The target is a lytic murein transglycosylase from Gammaproteobacteria.

Target sequence: MADGNSRVFDIHLGTTTFKQAQQAFNIYAKTAIFSQENQAASVEAYFDSINLGGLSAKVVLNLSVADDAIPAMQDHATEAKLQPSGARRYMLHSDDQAQLLDAPINTITYIPSVKLNEDMLINRFGVAEKVEQATNQPNTIIWHYPKIGLSIRLSPEDKTVLEYSTIN

Starting minibinder sequence: MGEYDLKMLLLKLFADDYFRAMRNGSREERREAAKSFFSFFDRMVKRFPGFKDSEKYREYKKYI

All structures and outcomes here are model predictions, and none has been checked by experiment.

Q: Binder Glu3, in the first helix, only grazes target Gln137. Does Glu3 to Asn leave the target bound more firmly than the starting design does?

A: No, it is predicted to be bound far less firmly, and the start remains the running best. No reliable bound structure emerges, a loss that the faint original contact does not explain.

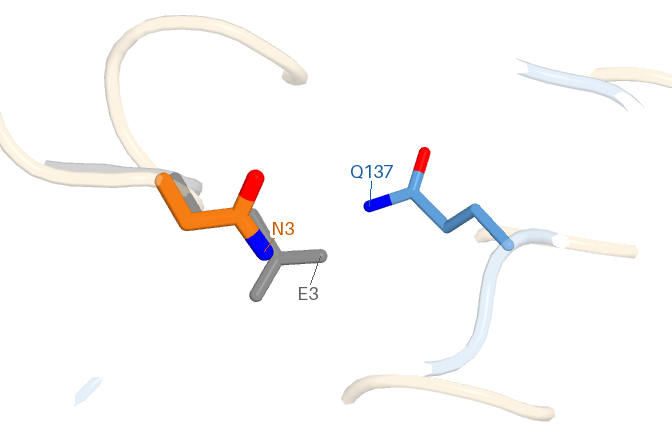
Glu3 to Asn near target Gln137, with the old side chain gray, the new one orange and the target's residues blue. These views use one predicted model apiece and draw its polar contacts as dashes; the text goes by what most predictions agree on, which may be fewer bonds.

Q: Binder Asp17, in the first helix, forms a salt bridge with target Lys159. Does Asp17 to Leu bring about stronger binding than that of the running best?

A: No, predicted binding weakens greatly, and the binder cannot be placed with confidence. Leucine probably leaves the lysine without a needed countercharge.

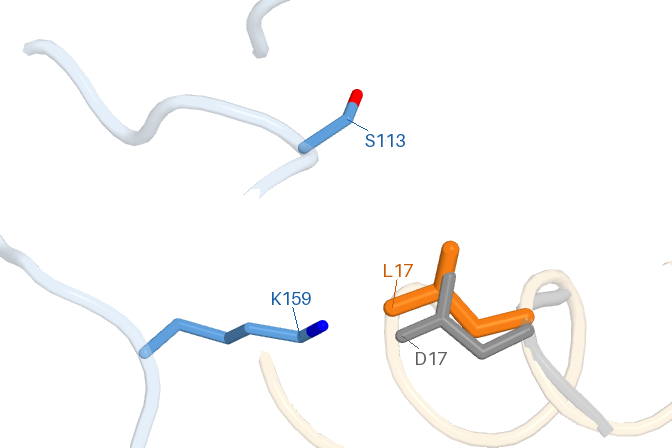
Asp17 to Leu, overlaid on the earlier pose, with target Ser113 and Lys159.

Q: Binder Tyr4, in the first helix, rests against target loop residues Pro84 and Ser85. How does Tyr4 to Trp alter the interaction?

A: The modelled interaction is diminished. Tryptophan meets the same residues, so its larger ring may simply fit this loop less well.

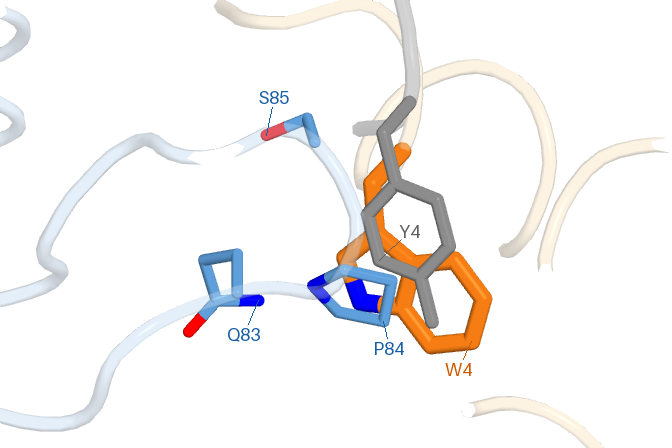
Tyr4 to Trp beside target Gln83, Pro84 and Ser85.

Q: Binder Leu13, in the first helix, nestles among target Lys58, Ile111, Ser113 and Lys159. Is the target held more firmly after Leu13 to Lys?

A: No, the predicted hold is far weaker, with no dependable pose. A positive charge between two target lysines is probably repelled, whereas leucine suits their carbon stems and the isoleucine.

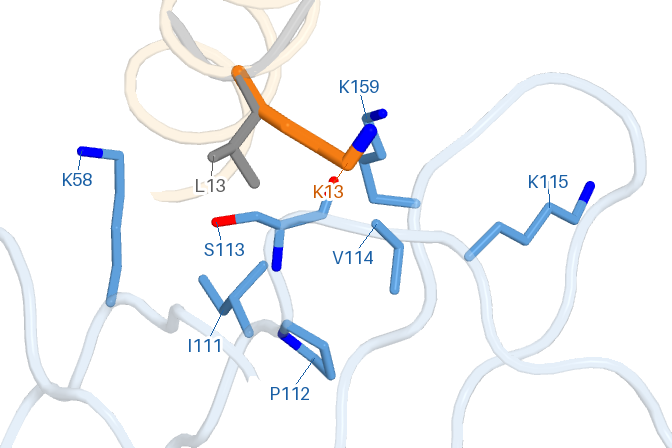
Leu13 to Lys, overlaid on the earlier pose, with target residues including Lys58, Ile111, Ser113 and Lys159.

Q: Binder Lys12, in the first helix, lies against target Lys58 despite their like charges. Does Lys12 to Tyr strengthen binding?

A: No, computed binding weakens sharply, and the complex becomes uncertain. The contacts do not explain this, though a rigid ring may fit poorly where a flexible chain can bend aside.

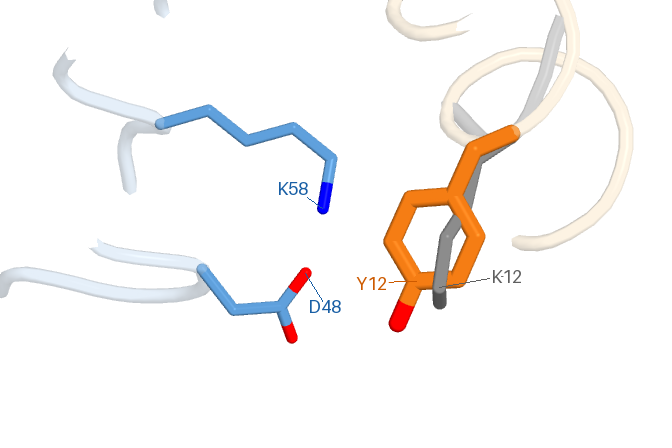
Lys12 to Tyr, overlaid on the earlier pose, with target Asp48 and Lys58.

Q: Binder Leu9, in the first helix, sits on target strand residues Tyr46, Lys58 and Ile111. What does Leu9 to Gly do to the interaction?

A: The predicted interaction is greatly diminished, leaving no convincing placement. Glycine removes the side chain covering this largely nonpolar patch and may also loosen the helix.

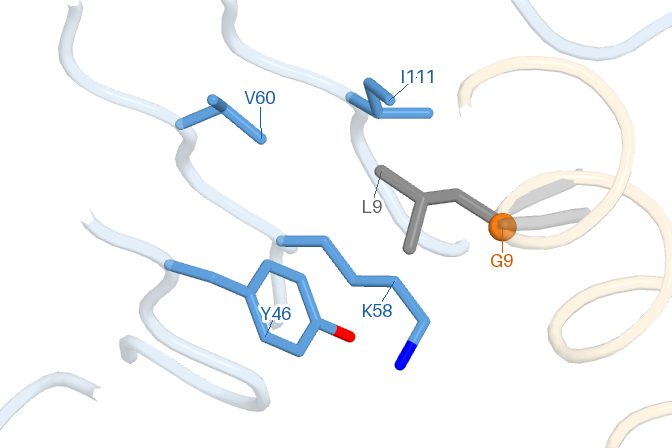
Leu9 to Gly, overlaid on the earlier pose, with target Tyr46, Lys58, Val60 and Ile111.

Q: Binder Tyr4 leans on target Pro84 and Ser85. Would you expect Tyr4 to Leu to hold the target more firmly than the running best does?

A: The predicted hold is about as firm, so tyrosine stays. Leucine touches the same residues, suggesting that a ring is not essential. Elsewhere, binder Leu10 gains contact with target Ile111, and binder Asp5 loses target Phe34.

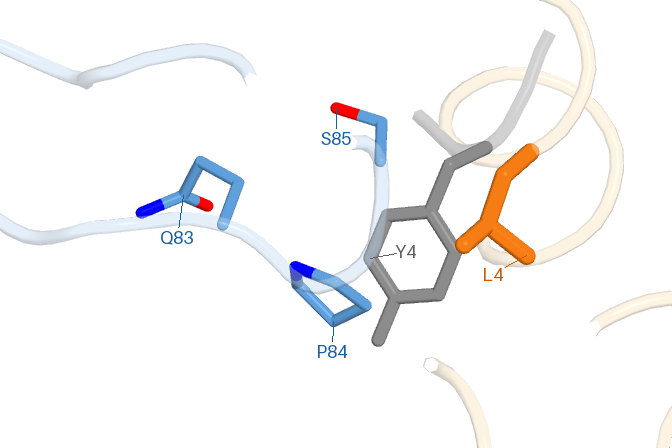
Tyr4 to Leu beside target Gln83, Pro84 and Ser85.

Q: Binder Leu9 covers target Tyr46, Lys58 and Ile111. Does Leu9 to Ala produce stronger binding?

A: No, binding is predicted to be far weaker, with no trustworthy pose. Alanine favors helices, so lost nonpolar bulk is the likelier explanation for both this variant and the glycine one.

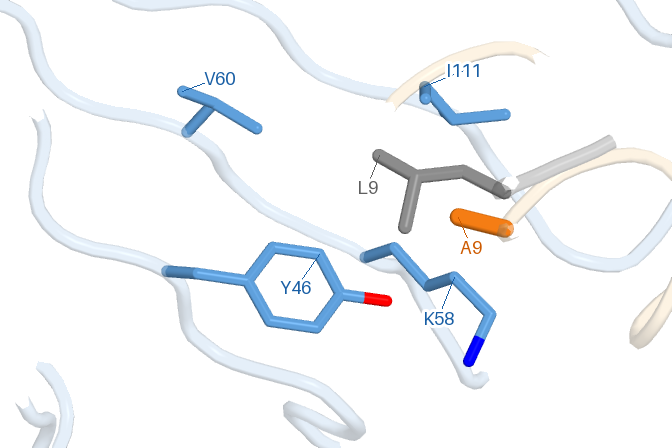
Leu9 to Ala with target Tyr46, Lys58, Val60 and Ile111.

Q: Binder Leu6, in the first helix, contacts target strand residues Ile111 and Val161. How does Leu6 to Phe change the interaction?

A: The computed interaction is diminished. Phenylalanine keeps both partners and adds target Thr109, while binder Met1, Asp5 and Leu10 gain target Phe34, Gln83 and Ile111, respectively. Added contacts need not mean a better fit: the ring may nudge the helix into a less favorable position.

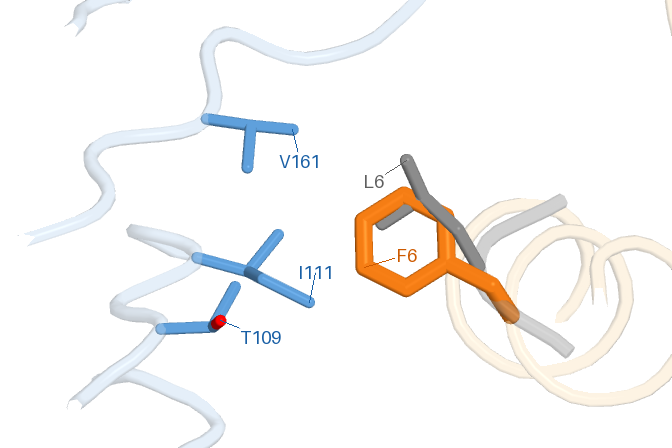
Leu6 to Phe with target Thr109, Ile111 and Val161.

Q: Binder Tyr4 lies along target Pro84 and Ser85. Does Tyr4 to Ile leave the target more firmly bound?

A: No, far less firmly in the prediction, and the binder's position is uncertain. Since leucine is the same size and is tolerated, isoleucine's branching next to the backbone may be the problem.

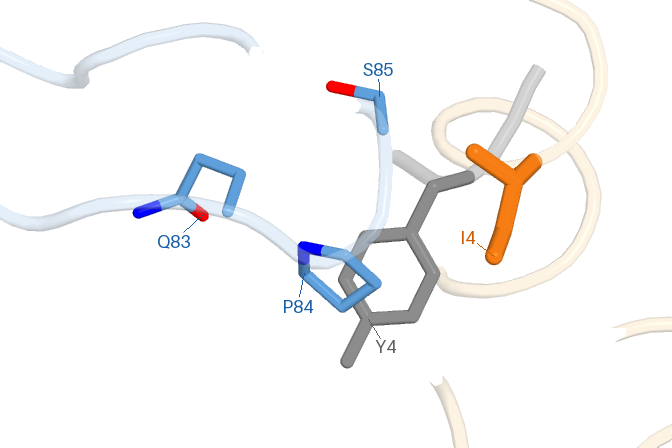
Tyr4 to Ile beside target Gln83, Pro84 and Ser85.

Q: Binder Asp5, in the first helix, touches target Phe34. Does Asp5 to Glu bring about stronger binding?

A: Yes, stronger binding is predicted, and this variant becomes the running best. Glutamate keeps the contact with target Phe34 and adds a hydrogen bond to target Ser85. Its extra carbon probably brings the carboxylate within reach of that loop.

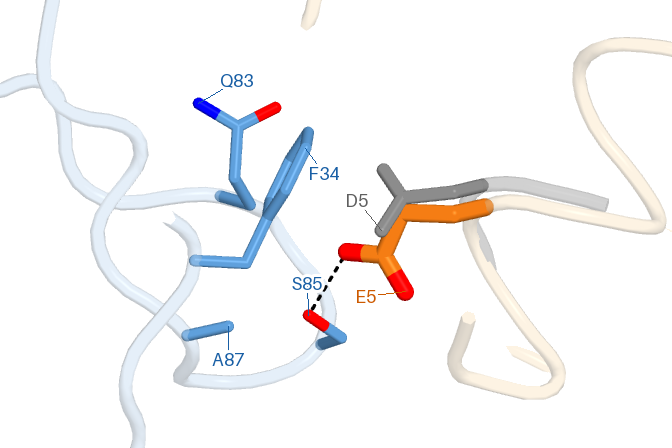
Asp5 to Glu with target Phe34, Gln83, Ser85 and Ala87.

Q: Binder Asp16, in the first helix, scarcely reaches target Lys58. How does Asp16 to Glu alter the interaction?

A: The modelled interaction is enhanced, and the mutation joins Glu5 in the running best. Glu16 forms a salt bridge with target Lys58, though it also nears the like charge of target Asp48. Binder Lys12 now pairs with that aspartate, while binder Leu6 loses target Ile111. The new charge pairs plausibly outweigh the costs.

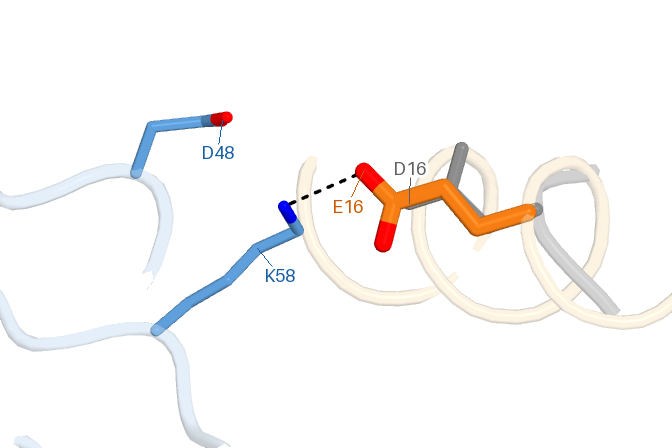
Asp16 to Glu with target Asp48 and Lys58.

Q: Binder Glu3 just brushes target Gln137. Is the target bound more firmly with Glu3 to Arg?

A: No, it is predicted to be bound less firmly. Arginine makes the same marginal contact, so direct contacts do not explain why glutamate fares better than either replacement.

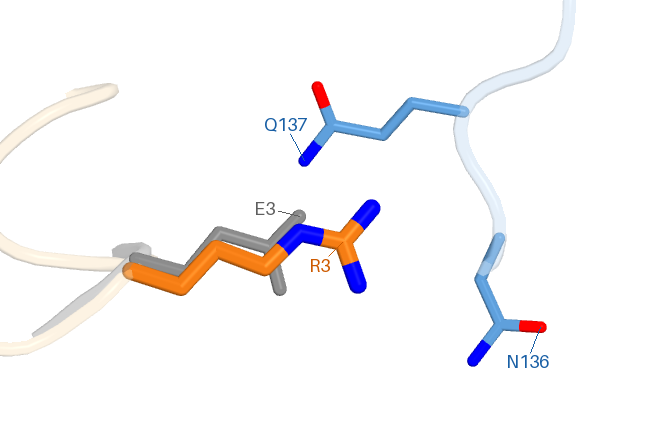
Glu3 to Arg near target Asn136 and Gln137.

Q: Binder Phe14, in the first helix, rests on target loop residues Asp158 and Lys159. Does Phe14 to Trp give stronger binding?

A: No, predicted binding roughly matches the running best, which keeps phenylalanine. Tryptophan touches the same residues, so its extra surface apparently adds little.

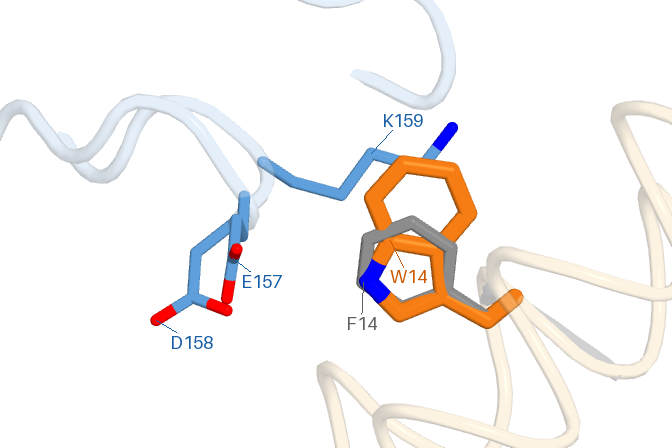
Phe14 to Trp beside target Glu157, Asp158 and Lys159.

Q: Binder Phe51, in the third helix, has only glancing contact with target Pro84. How does Phe51 to Val affect the interaction?

A: The computed interaction is about as strong, and the mutation is not kept. Valine also skims the proline. Binder Tyr4, Phe40 and Phe48 gain contact with target Gln83, Asp158 and Ser85, respectively. Binder Lys7 loses its salt bridge to target Asp158, and binder Leu9 and Leu10 lose target Lys58 and Ile111, respectively. These shifts may cancel out.

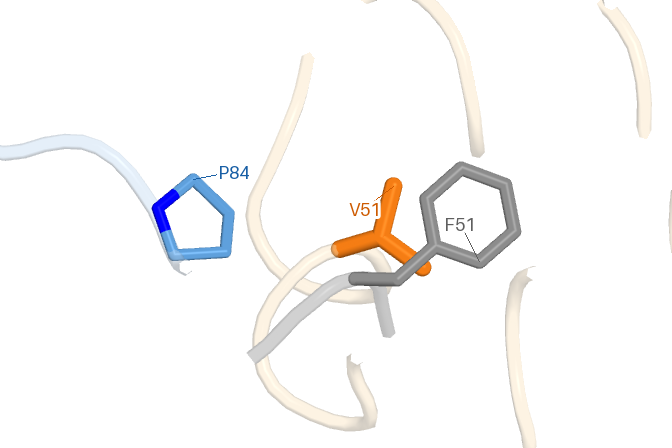
Phe51 to Val near target Pro84.

Q: Binder Glu55, in the fourth helix, has no lasting contact with the target. Does Glu55 to Asp make the hold firmer?

A: No, the predicted hold is about the same, and glutamate stays. Aspartate does not engage the target either, which likely explains why shortening the chain matters so little.

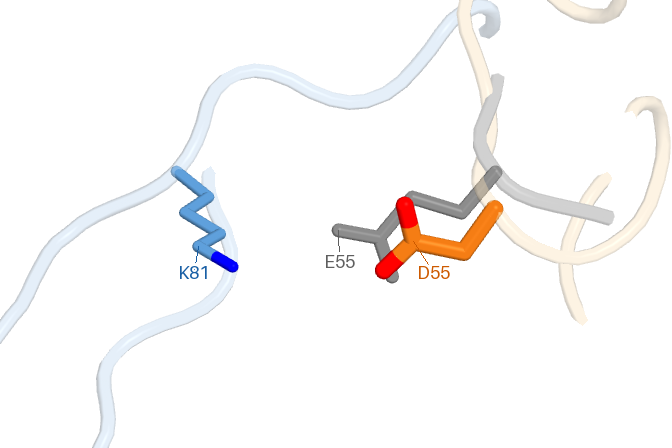
Glu55 to Asp with target Lys81.

Q: Binder Arg47, in the second helix, lightly brushes target Asn136. Does Arg47 to Tyr lead to stronger binding?

A: No, modelled binding is about level, so arginine is retained. Tyrosine has no consistent target partner, suggesting a peripheral position. Elsewhere, binder Glu3 gains a salt bridge to target Arg153, and binder Leu9 loses target Lys58.

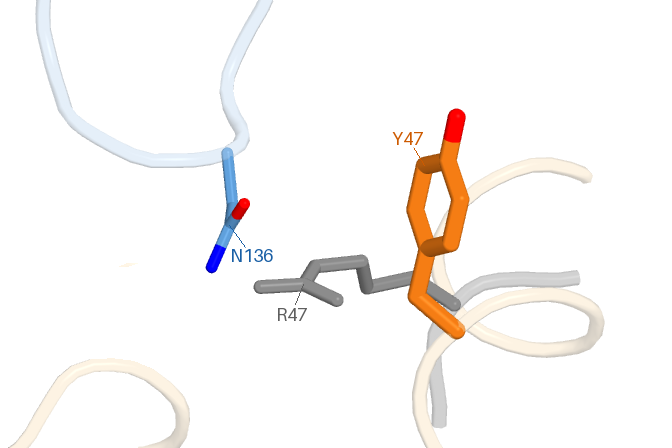
Arg47 to Tyr near target Asn136.

Q: Binder Asp17 pairs its charge with target Lys159. What does Asp17 to Ile do to the interaction?

A: The predicted interaction is greatly diminished, and no reliable complex emerges. As with leucine here, losing the salt bridge is the probable cause.

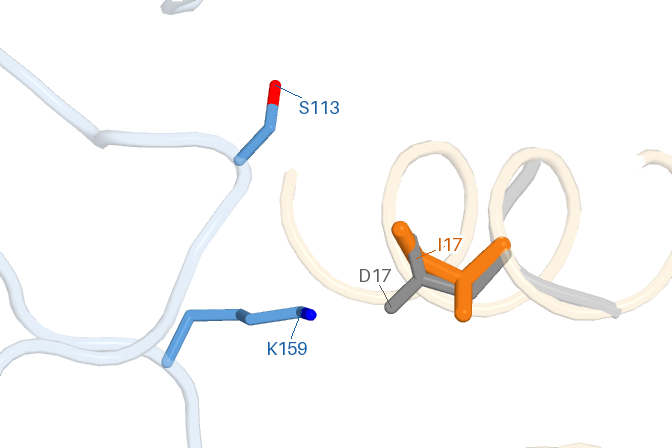
Asp17 to Ile, overlaid on the earlier pose, with target Ser113 and Lys159.

The best design overall carries Asp5 to Glu and Asp16 to Glu. It is predicted to bind far better than the start, with a confidently modelled interface.

Final sequence: MGEYELKMLLLKLFAEDYFRAMRNGSREERREAAKSFFSFFDRMVKRFPGFKDSEKYREYKKYI

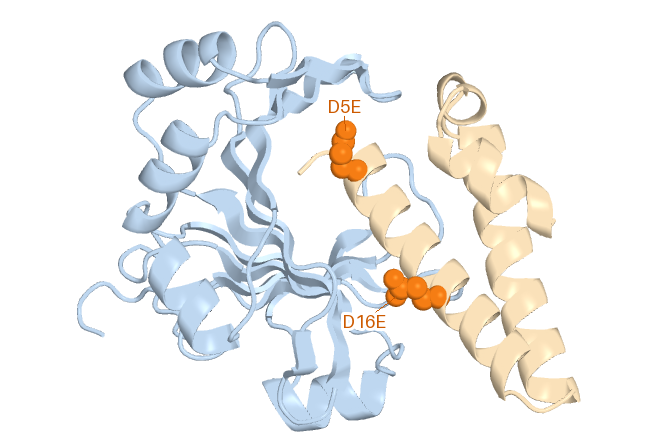
The final complex, with the target pale blue, the binder pale orange and the side chains changed by Asp5 to Glu and Asp16 to Glu as orange spheres.

Against this target, the predictions favor a helix with a nonpolar center bordered by well-placed charges. Binder Leu6, Leu9 and Leu13 cover the target's strands around Ile111 and Val161, and each fares better than the replacements tried. At the borders, glutamate at binder positions 5 and 16 reaches target Ser85 and Lys58 better than aspartate does, while binder Lys12 and Asp17 pair with target Asp48 and Lys159. Binder Met1, Lys7, Leu10 and Arg43 also contact the target, though no variant tests them.

Binder position 4 accepts tyrosine or leucine, position 14 accepts phenylalanine or tryptophan, and position 3 prefers glutamate for reasons that remain unclear. The mutations at binder positions 47, 51 and 55 make little difference. In the binder's first helix, the predictions argue against shrinking Leu9, putting a positive charge at 13, making Asp17 nonpolar, or using phenylalanine at 6, tyrosine at 12, or tryptophan or isoleucine at 4.